# Reworking a minibinder against a Clostridium DUF1659 protein

The starting design was a 92-residue minibinder that laid its first helix across a DUF1659 domain-containing protein from Clostridium. Changes in binding were judged from predicted structures, so every pose and outcome here was computed rather than measured.

Target sequence: MAVIKNLRTKSLIVEMESGVDKNGKTTFRKKTFSNIKLDATDESIYAVANAISKILAPETNEYLLDELSVLSKSE

Starting binder: GEEFEEEDEDALDAFLSDEQLQTFFDTFLDFLESGTPNPTVLSSSKPSYTVTFEVRKDKDGKPYIVVSFYDKNTKKTKIFAFALDGTLKFLN

The binder's Leu21, Phe24, Phe25, Phe28, Leu29 and Leu32 faced a largely hydrophobic surface that included the target's Phe33, Val48, Ala51, Ile52 and Ile55. Its Asp18 and Asp30 formed salt bridges with the target's Lys31 and Lys37, while Phe80 and Phe82 reached in from a strand. Each variant was made from the best design so far, called the template.

1. The first variant changed leucine 32 to isoleucine and threonine 40 to valine. Leu32 had rested against the target's Ser44, while Thr40 had no steady contact. Against the template, the predicted advantage went to the variant, and both mutations were kept. Ile32 still met Ser44 and Val40 stayed out of the interface, so the contacts did not explain the gain.

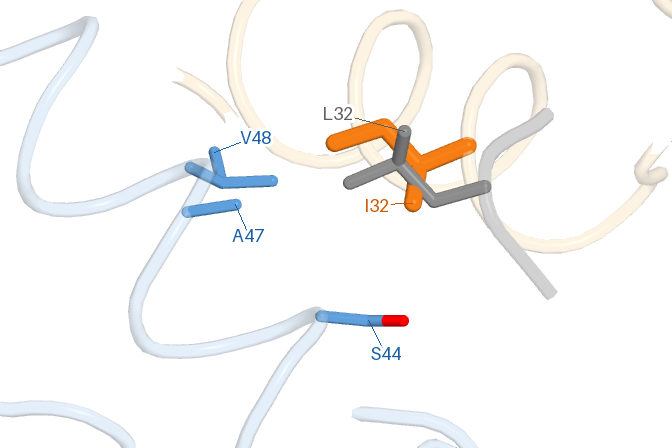
Leucine 32 to isoleucine beside the target's Ser44, Ala47 and Val48, with the old side chain gray, the new one orange and target residues blue. In every panel, a dashed line is a polar contact in that particular model; the text goes by what most predictions agree on, which may be fewer bonds.

2. Next came phenylalanine 69 to tyrosine and aspartate 85 to phenylalanine. Phe69 had touched the target's Ile55, and Asp85 had grazed its Ala47. Computationally, this binder compared unfavorably with the template. The pose shifted, neither Tyr69 nor the binder's Phe80 held Ile55, and Phe85 still only brushed Ala47. Loosening around Ile55 may have been the cost.

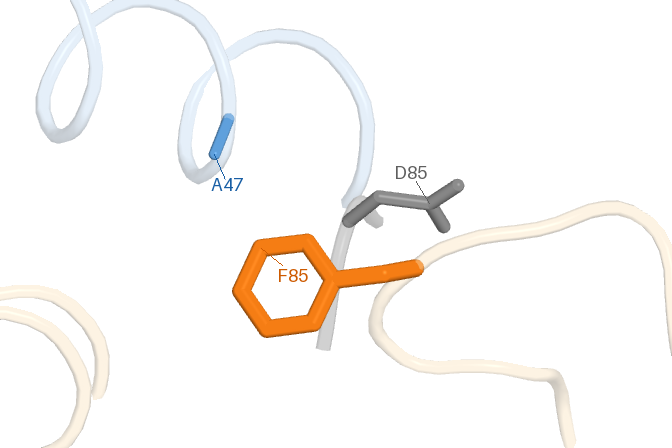
Aspartate 85 to phenylalanine near the target's Ala47, with the old binder laid onto the new pose.

3. Changing phenylalanine 25 to glycine removed a ring that sat among the target's Leu12, Phe33, Ile36 and Val48. The predicted effect was a reduction in binding. Gly25 scarcely reached Val48, probably leaving a hydrophobic pocket empty, and glycine also tends to destabilize helices.

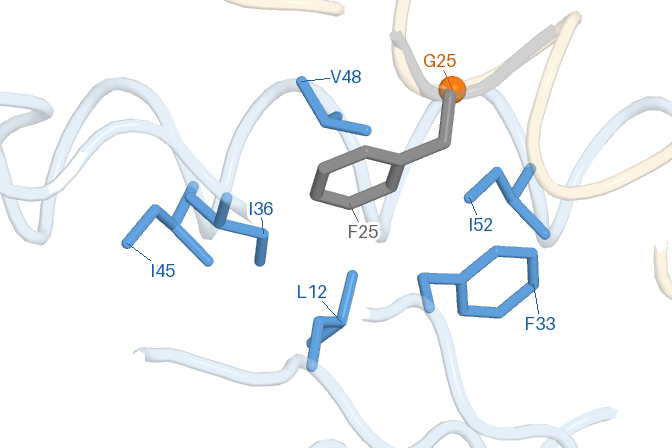
Phenylalanine 25 to glycine amid the target's Leu12, Phe33, Ile36, Ile45, Val48 and Ile52.

4. This variant paired aspartate 18 to tryptophan with phenylalanine 25 to tyrosine, altering the salt bridge to the target's Lys31 and the ring in the pocket. Its modelled affinity was far lower than the template's. The binder could not be placed reliably. Burying a hydroxyl among hydrocarbons could have been costly, but so could trading a charge for a bulky ring.

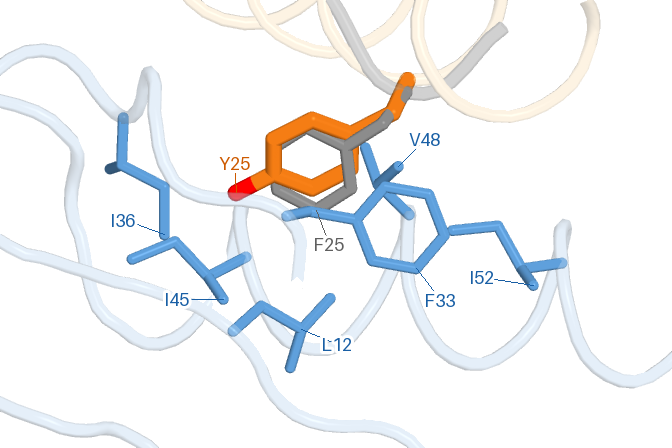
Phenylalanine 25 to tyrosine, shown with the target's Leu12, Phe33, Ile36, Ile45, Val48 and Ile52.

5. Phenylalanine 15 to isoleucine came with leucine 21 to glutamine. Phe15 had no steady contact, whereas Leu21 had leaned on the target's Lys31, Phe33 and Leu56. The computed outcome was a gain, and this became the template. Ile15 made no lasting contact, but Gln21 hydrogen-bonded to Lys31. The binder's Asp18 gave up its salt bridge, while its Asp10 settled against the target's Met16 and Lys31 and its Asp8 formed a backbone hydrogen bond with Arg29. Together, the mutations seemed to recruit the binder's acidic N-terminal loop.

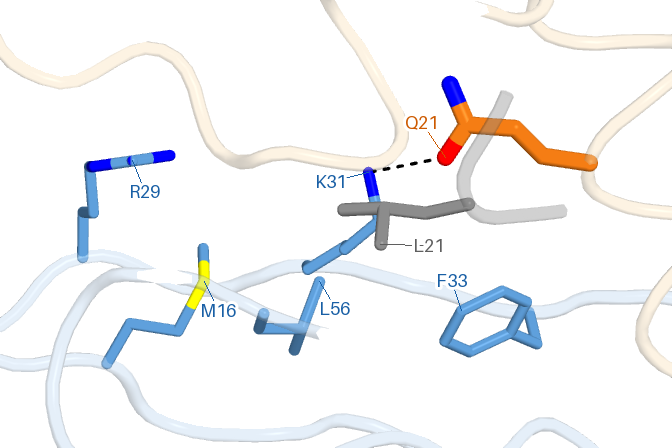
Leucine 21 to glutamine near the target's Met16, Arg29, Lys31, Phe33 and Leu56.

6. The next mutations were alanine 11 to tryptophan and aspartate 85 to leucine. The old residues had touched the target's Leu56 and, faintly, Ala47. Per the model, the pair probably lowered affinity sharply. Trp11 lay against the target's Ile55 and Ala57, and Leu85 skimmed its Glu43, but the binder's Asp8 and Asp10 lost their hold. The large ring may have displaced the loop.

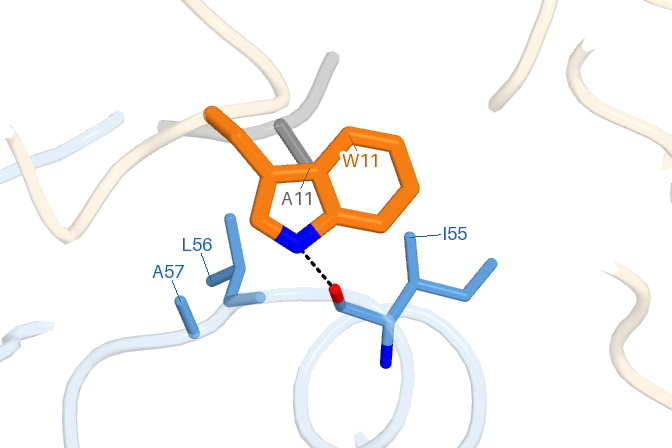
Alanine 11 to tryptophan beside the target's Ile55, Leu56 and Ala57.

7. Phenylalanine 25 to aspartate was combined with aspartate 85 to glutamate. Phe25 had filled its pocket, which here included the target's Ile52, and Asp85 had grazed Ala47. The predicted advantage lay heavily with the template. No dependable pose emerged. A charge in a hydrophobic pocket was the likelier problem, though it was not tested alone.

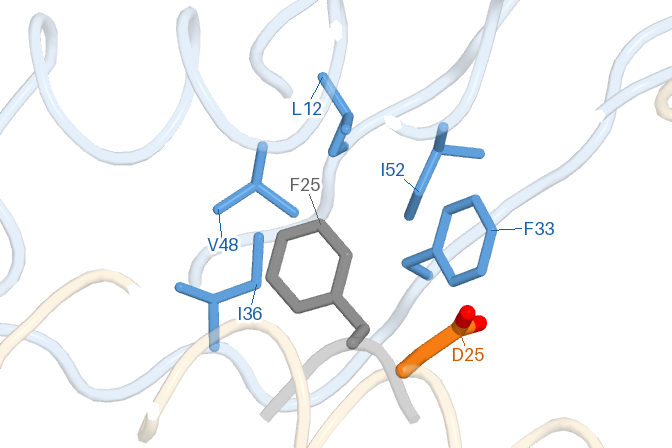
Phenylalanine 25 to aspartate among the target's Leu12, Phe33, Ile36, Val48 and Ile52, with the variant laid onto the earlier pose.

8. Glutamate 19 to aspartate shortened a helix residue with no steady target contact. Computationally, the variant bound comparably to the template, which stayed in place. Asp19 also kept clear, and a new salt bridge between the binder's Asp10 and the target's Arg29 brought no evident benefit.

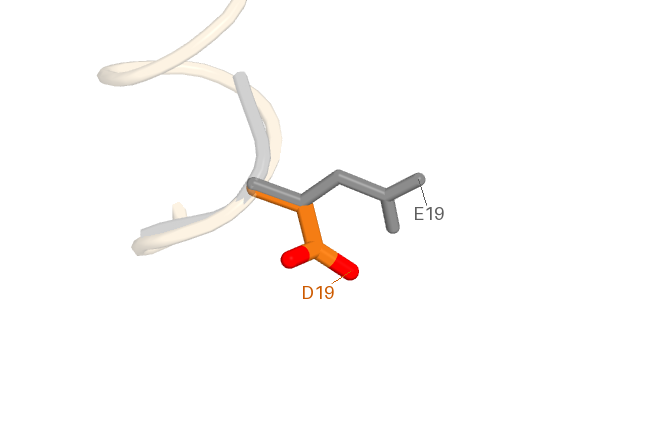
Glutamate 19 to aspartate, with no target residue close enough to draw.

9. Phenylalanine 28 to leucine replaced a ring that had rested on the target's Val48 and Ala51. The predicted effect was an improvement, and the mutation was carried forward. Leu28 kept Val48 and reached Ile52 in place of Ala51, although the binder's Asp8 lost its backbone hydrogen bond. A branched side chain probably fitted this stretch of target helix better than a flat ring.

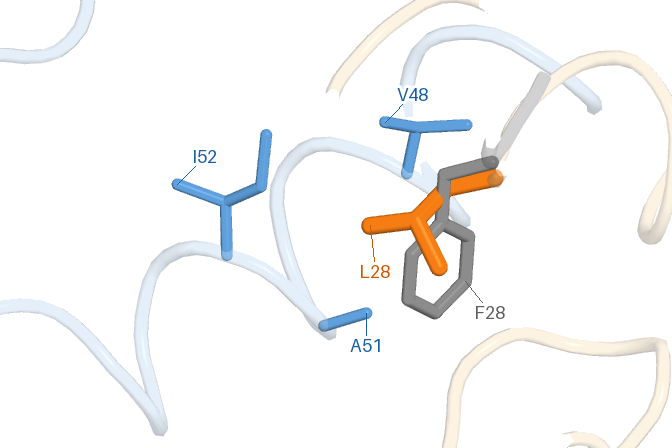
Phenylalanine 28 to leucine against the target's Val48, Ala51 and Ile52.

10. Isoleucine 32 to leucine, a reversion, accompanied phenylalanine 80 to histidine. Ile32 had met the target's Ser44, Ala47 and Val48, and Phe80 its Ile55. Affinity appeared far lower in the prediction. Leu32 kept the same neighbors, but His80 left Ile55. The binder's Asp10 also let go, and the return of its Asp18 salt bridge did not compensate. The more polar histidine was a plausible cause, though the reversion may have contributed.

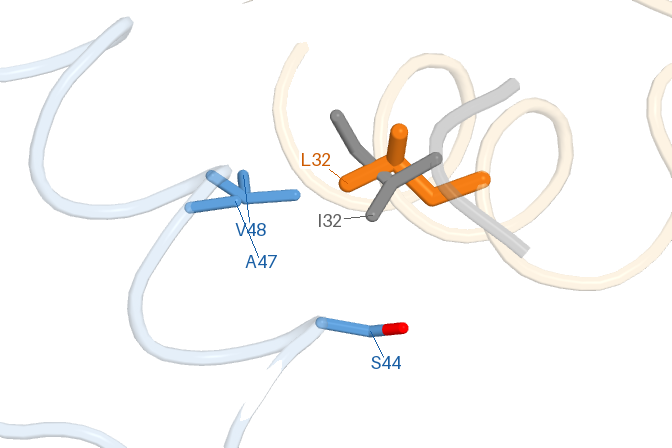
Isoleucine 32 to leucine beside the target's Ser44, Ala47 and Val48.

11. Alanine 11 to aspartate was tried with aspartate 26 to leucine. Ala11 had lightly touched the target's Ile55, Leu56 and Ala57, while Asp26 had no steady partner. The modelled outcome was a loss. Asp11 hydrogen-bonded to the Ala57 backbone and Leu26 brushed the target's Ser34 and Asn35, but the binder's Asp10 slipped off Met16 and Lys31, and its Leu28 off Ile52. As with tryptophan, a larger residue at position 11 may have unseated the loop.

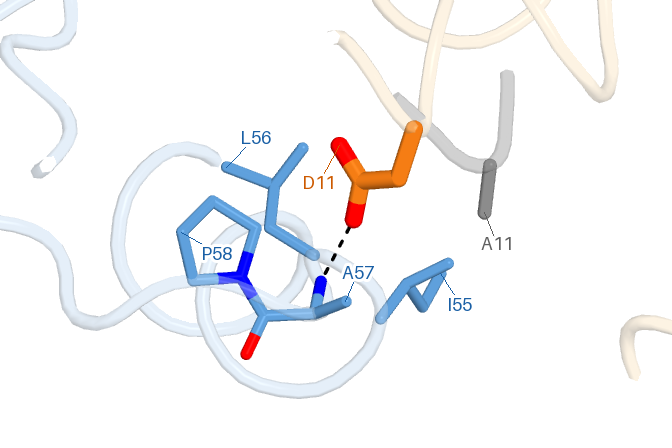
Alanine 11 to aspartate near the target's Ile55, Leu56, Ala57 and Pro58.

12. This variant carried leucine 12 to threonine and glycine 86 to valine. The binder's Leu12 had nestled among the target's Lys31, Phe33, Ile55 and Leu56, and Gly86 had skimmed Ala47, Asn50 and Ala51. According to the model, affinity probably fell steeply. The pose moved, Thr12 and the binder's Asp10 lost their contacts, and Val86 only grazed Ala47. The loop may have lost a hydrophobic anchor, or valine may have crowded the target's helix.

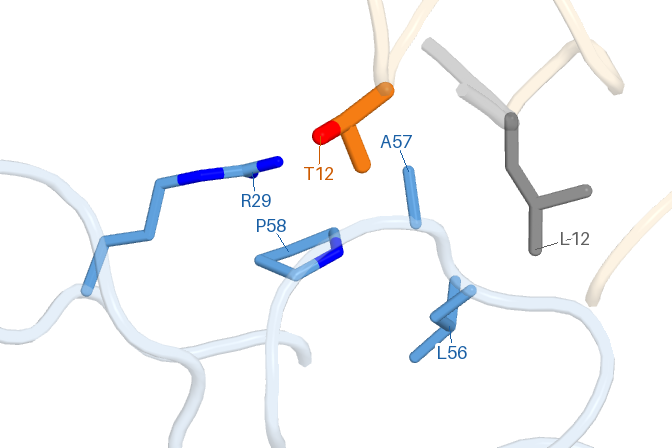
Leucine 12 to threonine near the target's Arg29, Leu56, Ala57 and Pro58, with the old binder laid onto the new pose.

13. Phenylalanine 25 to methionine, in the pocket, was paired with tyrosine 49 to leucine, at a strand position with no steady contact. The template had the predicted edge over this variant. Met25 reached the same target residues as the ring and Leu49 stayed uninvolved, so the contacts offered no explanation.

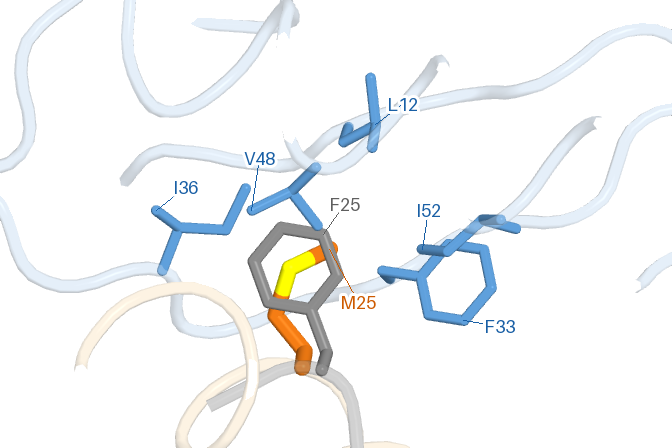
Phenylalanine 25 to methionine among the target's Leu12, Phe33, Ile36, Val48 and Ile52.

14. Phenylalanine 25 to methionine was then made alone, in the same pocket. Computationally, it too bound unfavorably compared with the template. Met25 kept most of the ring's neighbors but missed the target's Ile36. This mutation was thus enough for a predicted loss, perhaps because a flexible chain filled the space less snugly than a rigid ring.

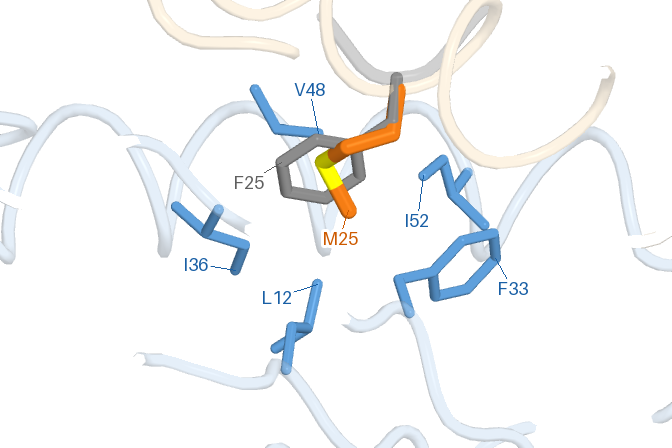
Phenylalanine 25 to methionine on its own, with the target's Leu12, Phe33, Ile36, Val48 and Ile52.

15. Phenylalanine 25 to methionine returned alongside proline 63 to lysine, which altered a strand residue with no steady contact. The predicted effect was a large reduction. Met25 missed the target's Leu12, and Lys63 found no partner. Since methionine alone had cost less, the proline may have helped shape the binder's fold.

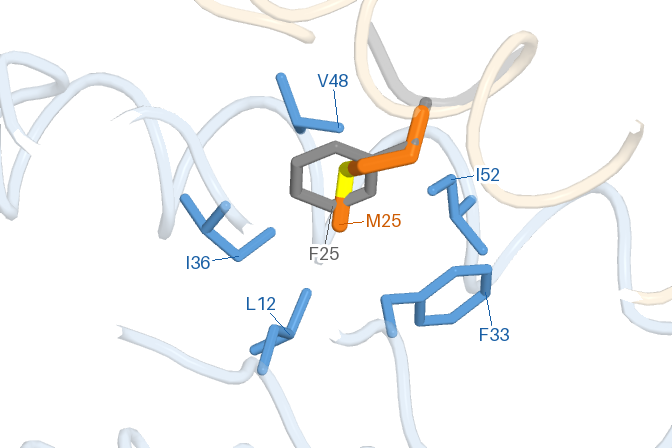
Phenylalanine 25 to methionine in this double mutant, with the target's Leu12, Phe33, Ile36, Val48 and Ile52.

16. Asparagine 92 to glutamine lengthened the binder's C-terminal residue, which had no steady contact. Modelled affinity seemed about the same, and the template was retained. Gln92 likewise stayed off the target, presumably leaving little to change.

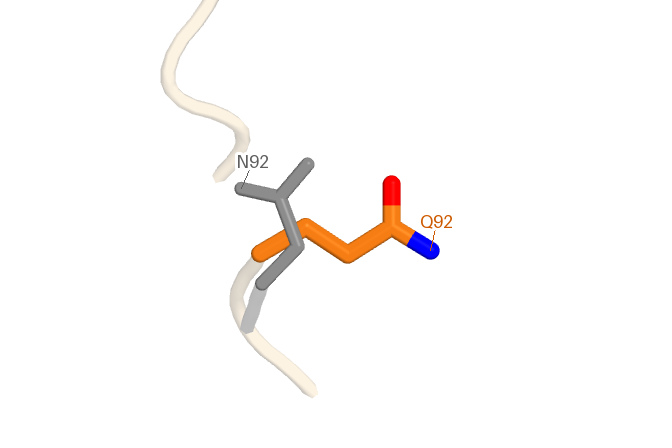
Asparagine 92 to glutamine, with no target residue near enough to show.

17. Aspartate 8 to glutamate came with aspartate 10 to phenylalanine. Asp8 had formed a salt bridge with the target's Arg29, and Asp10 one with Lys31 while touching Met16 and Leu56. The computed outcome was a loss. Glu8 disengaged and Phe10 turned to the target's Ile55. The binder's Leu12 lost Lys31 and Leu56, and its Asp13 lost a salt bridge to Lys31. The two aspartates had probably helped pin the loop to this basic patch.

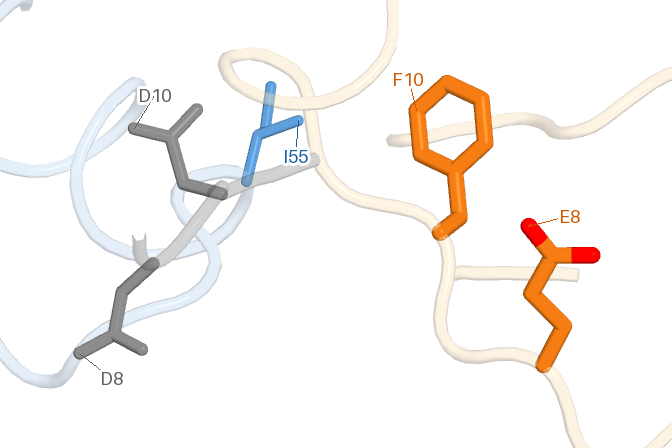
Aspartate 10 to phenylalanine and aspartate 8 to glutamate, with the target's Ile55 and the old binder laid onto the new pose.

18. Glutamine 22 to aspartate was combined with phenylalanine 82 to valine. Gln22 had hydrogen-bonded to the backbone of the target's Ser34, and Phe82 had covered Ala51, Lys54 and Ile55. Per the model, the pair probably left affinity about unchanged, so the template stood. Asp22 preserved the hydrogen bond, while Val82 touched only Ala51 and the binder's Phe69 left Ile55. Small gains elsewhere, such as the binder's Leu29 meeting Ile45, may have offset this.

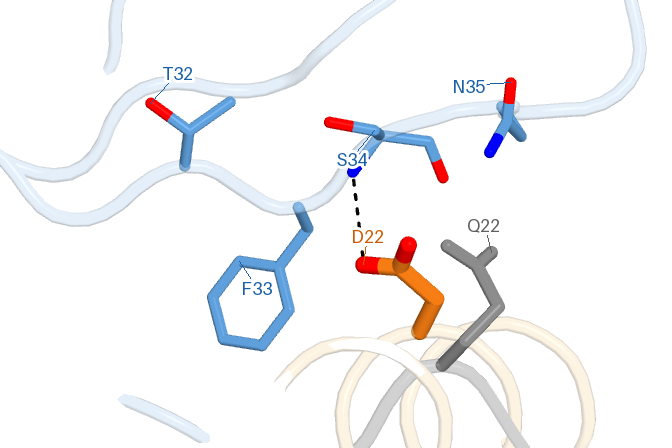
Glutamine 22 to aspartate beside the target's Thr32, Phe33, Ser34 and Asn35.

The best design was variant 9, which carried Ile15, Gln21, Leu28, Ile32 and Val40. It had a confidently modelled interface and was predicted to bind far better than the starting design.

Final binder: GEEFEEEDEDALDAILSDEQQQTFFDTLLDFIESGTPNPVVLSSSKPSYTVTFEVRKDKDGKPYIVVSFYDKNTKKTKIFAFALDGTLKFLN

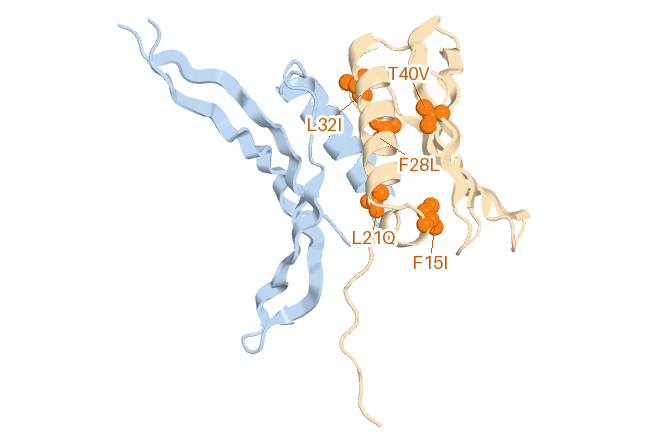
The final complex, with the target pale blue, the binder pale orange and side chains that differ from the start as orange spheres.

The predictions favored a hydrophobic center on the binder's helix. Position 25 did best with phenylalanine in the pocket formed by the target's Leu12, Phe33, Ile36, Val48 and Ile52, and every replacement tried, whether tiny, flexible, polar or charged, came with a predicted loss. Position 28 preferred leucine to phenylalanine against Val48 and Ile52. Isoleucine at 32 and the phenylalanines at 69 and 80 also looked worth keeping, though none was tested alone.

Around that center, the modelled interface favored polar partners for the target's basic residues: the binder's Asp8 for Arg29, its Asp10, Asp13 and Gln21 for Lys31, and its Asp30 and Glu33 for Lys37. The acidic loop fared best with a small alanine at 11 and a hydrophobic leucine at 12. On this evidence, a designer should avoid emptying the central pocket, putting polar groups into it or against the target's Ile55, and making mutations that pull the loop off Lys31.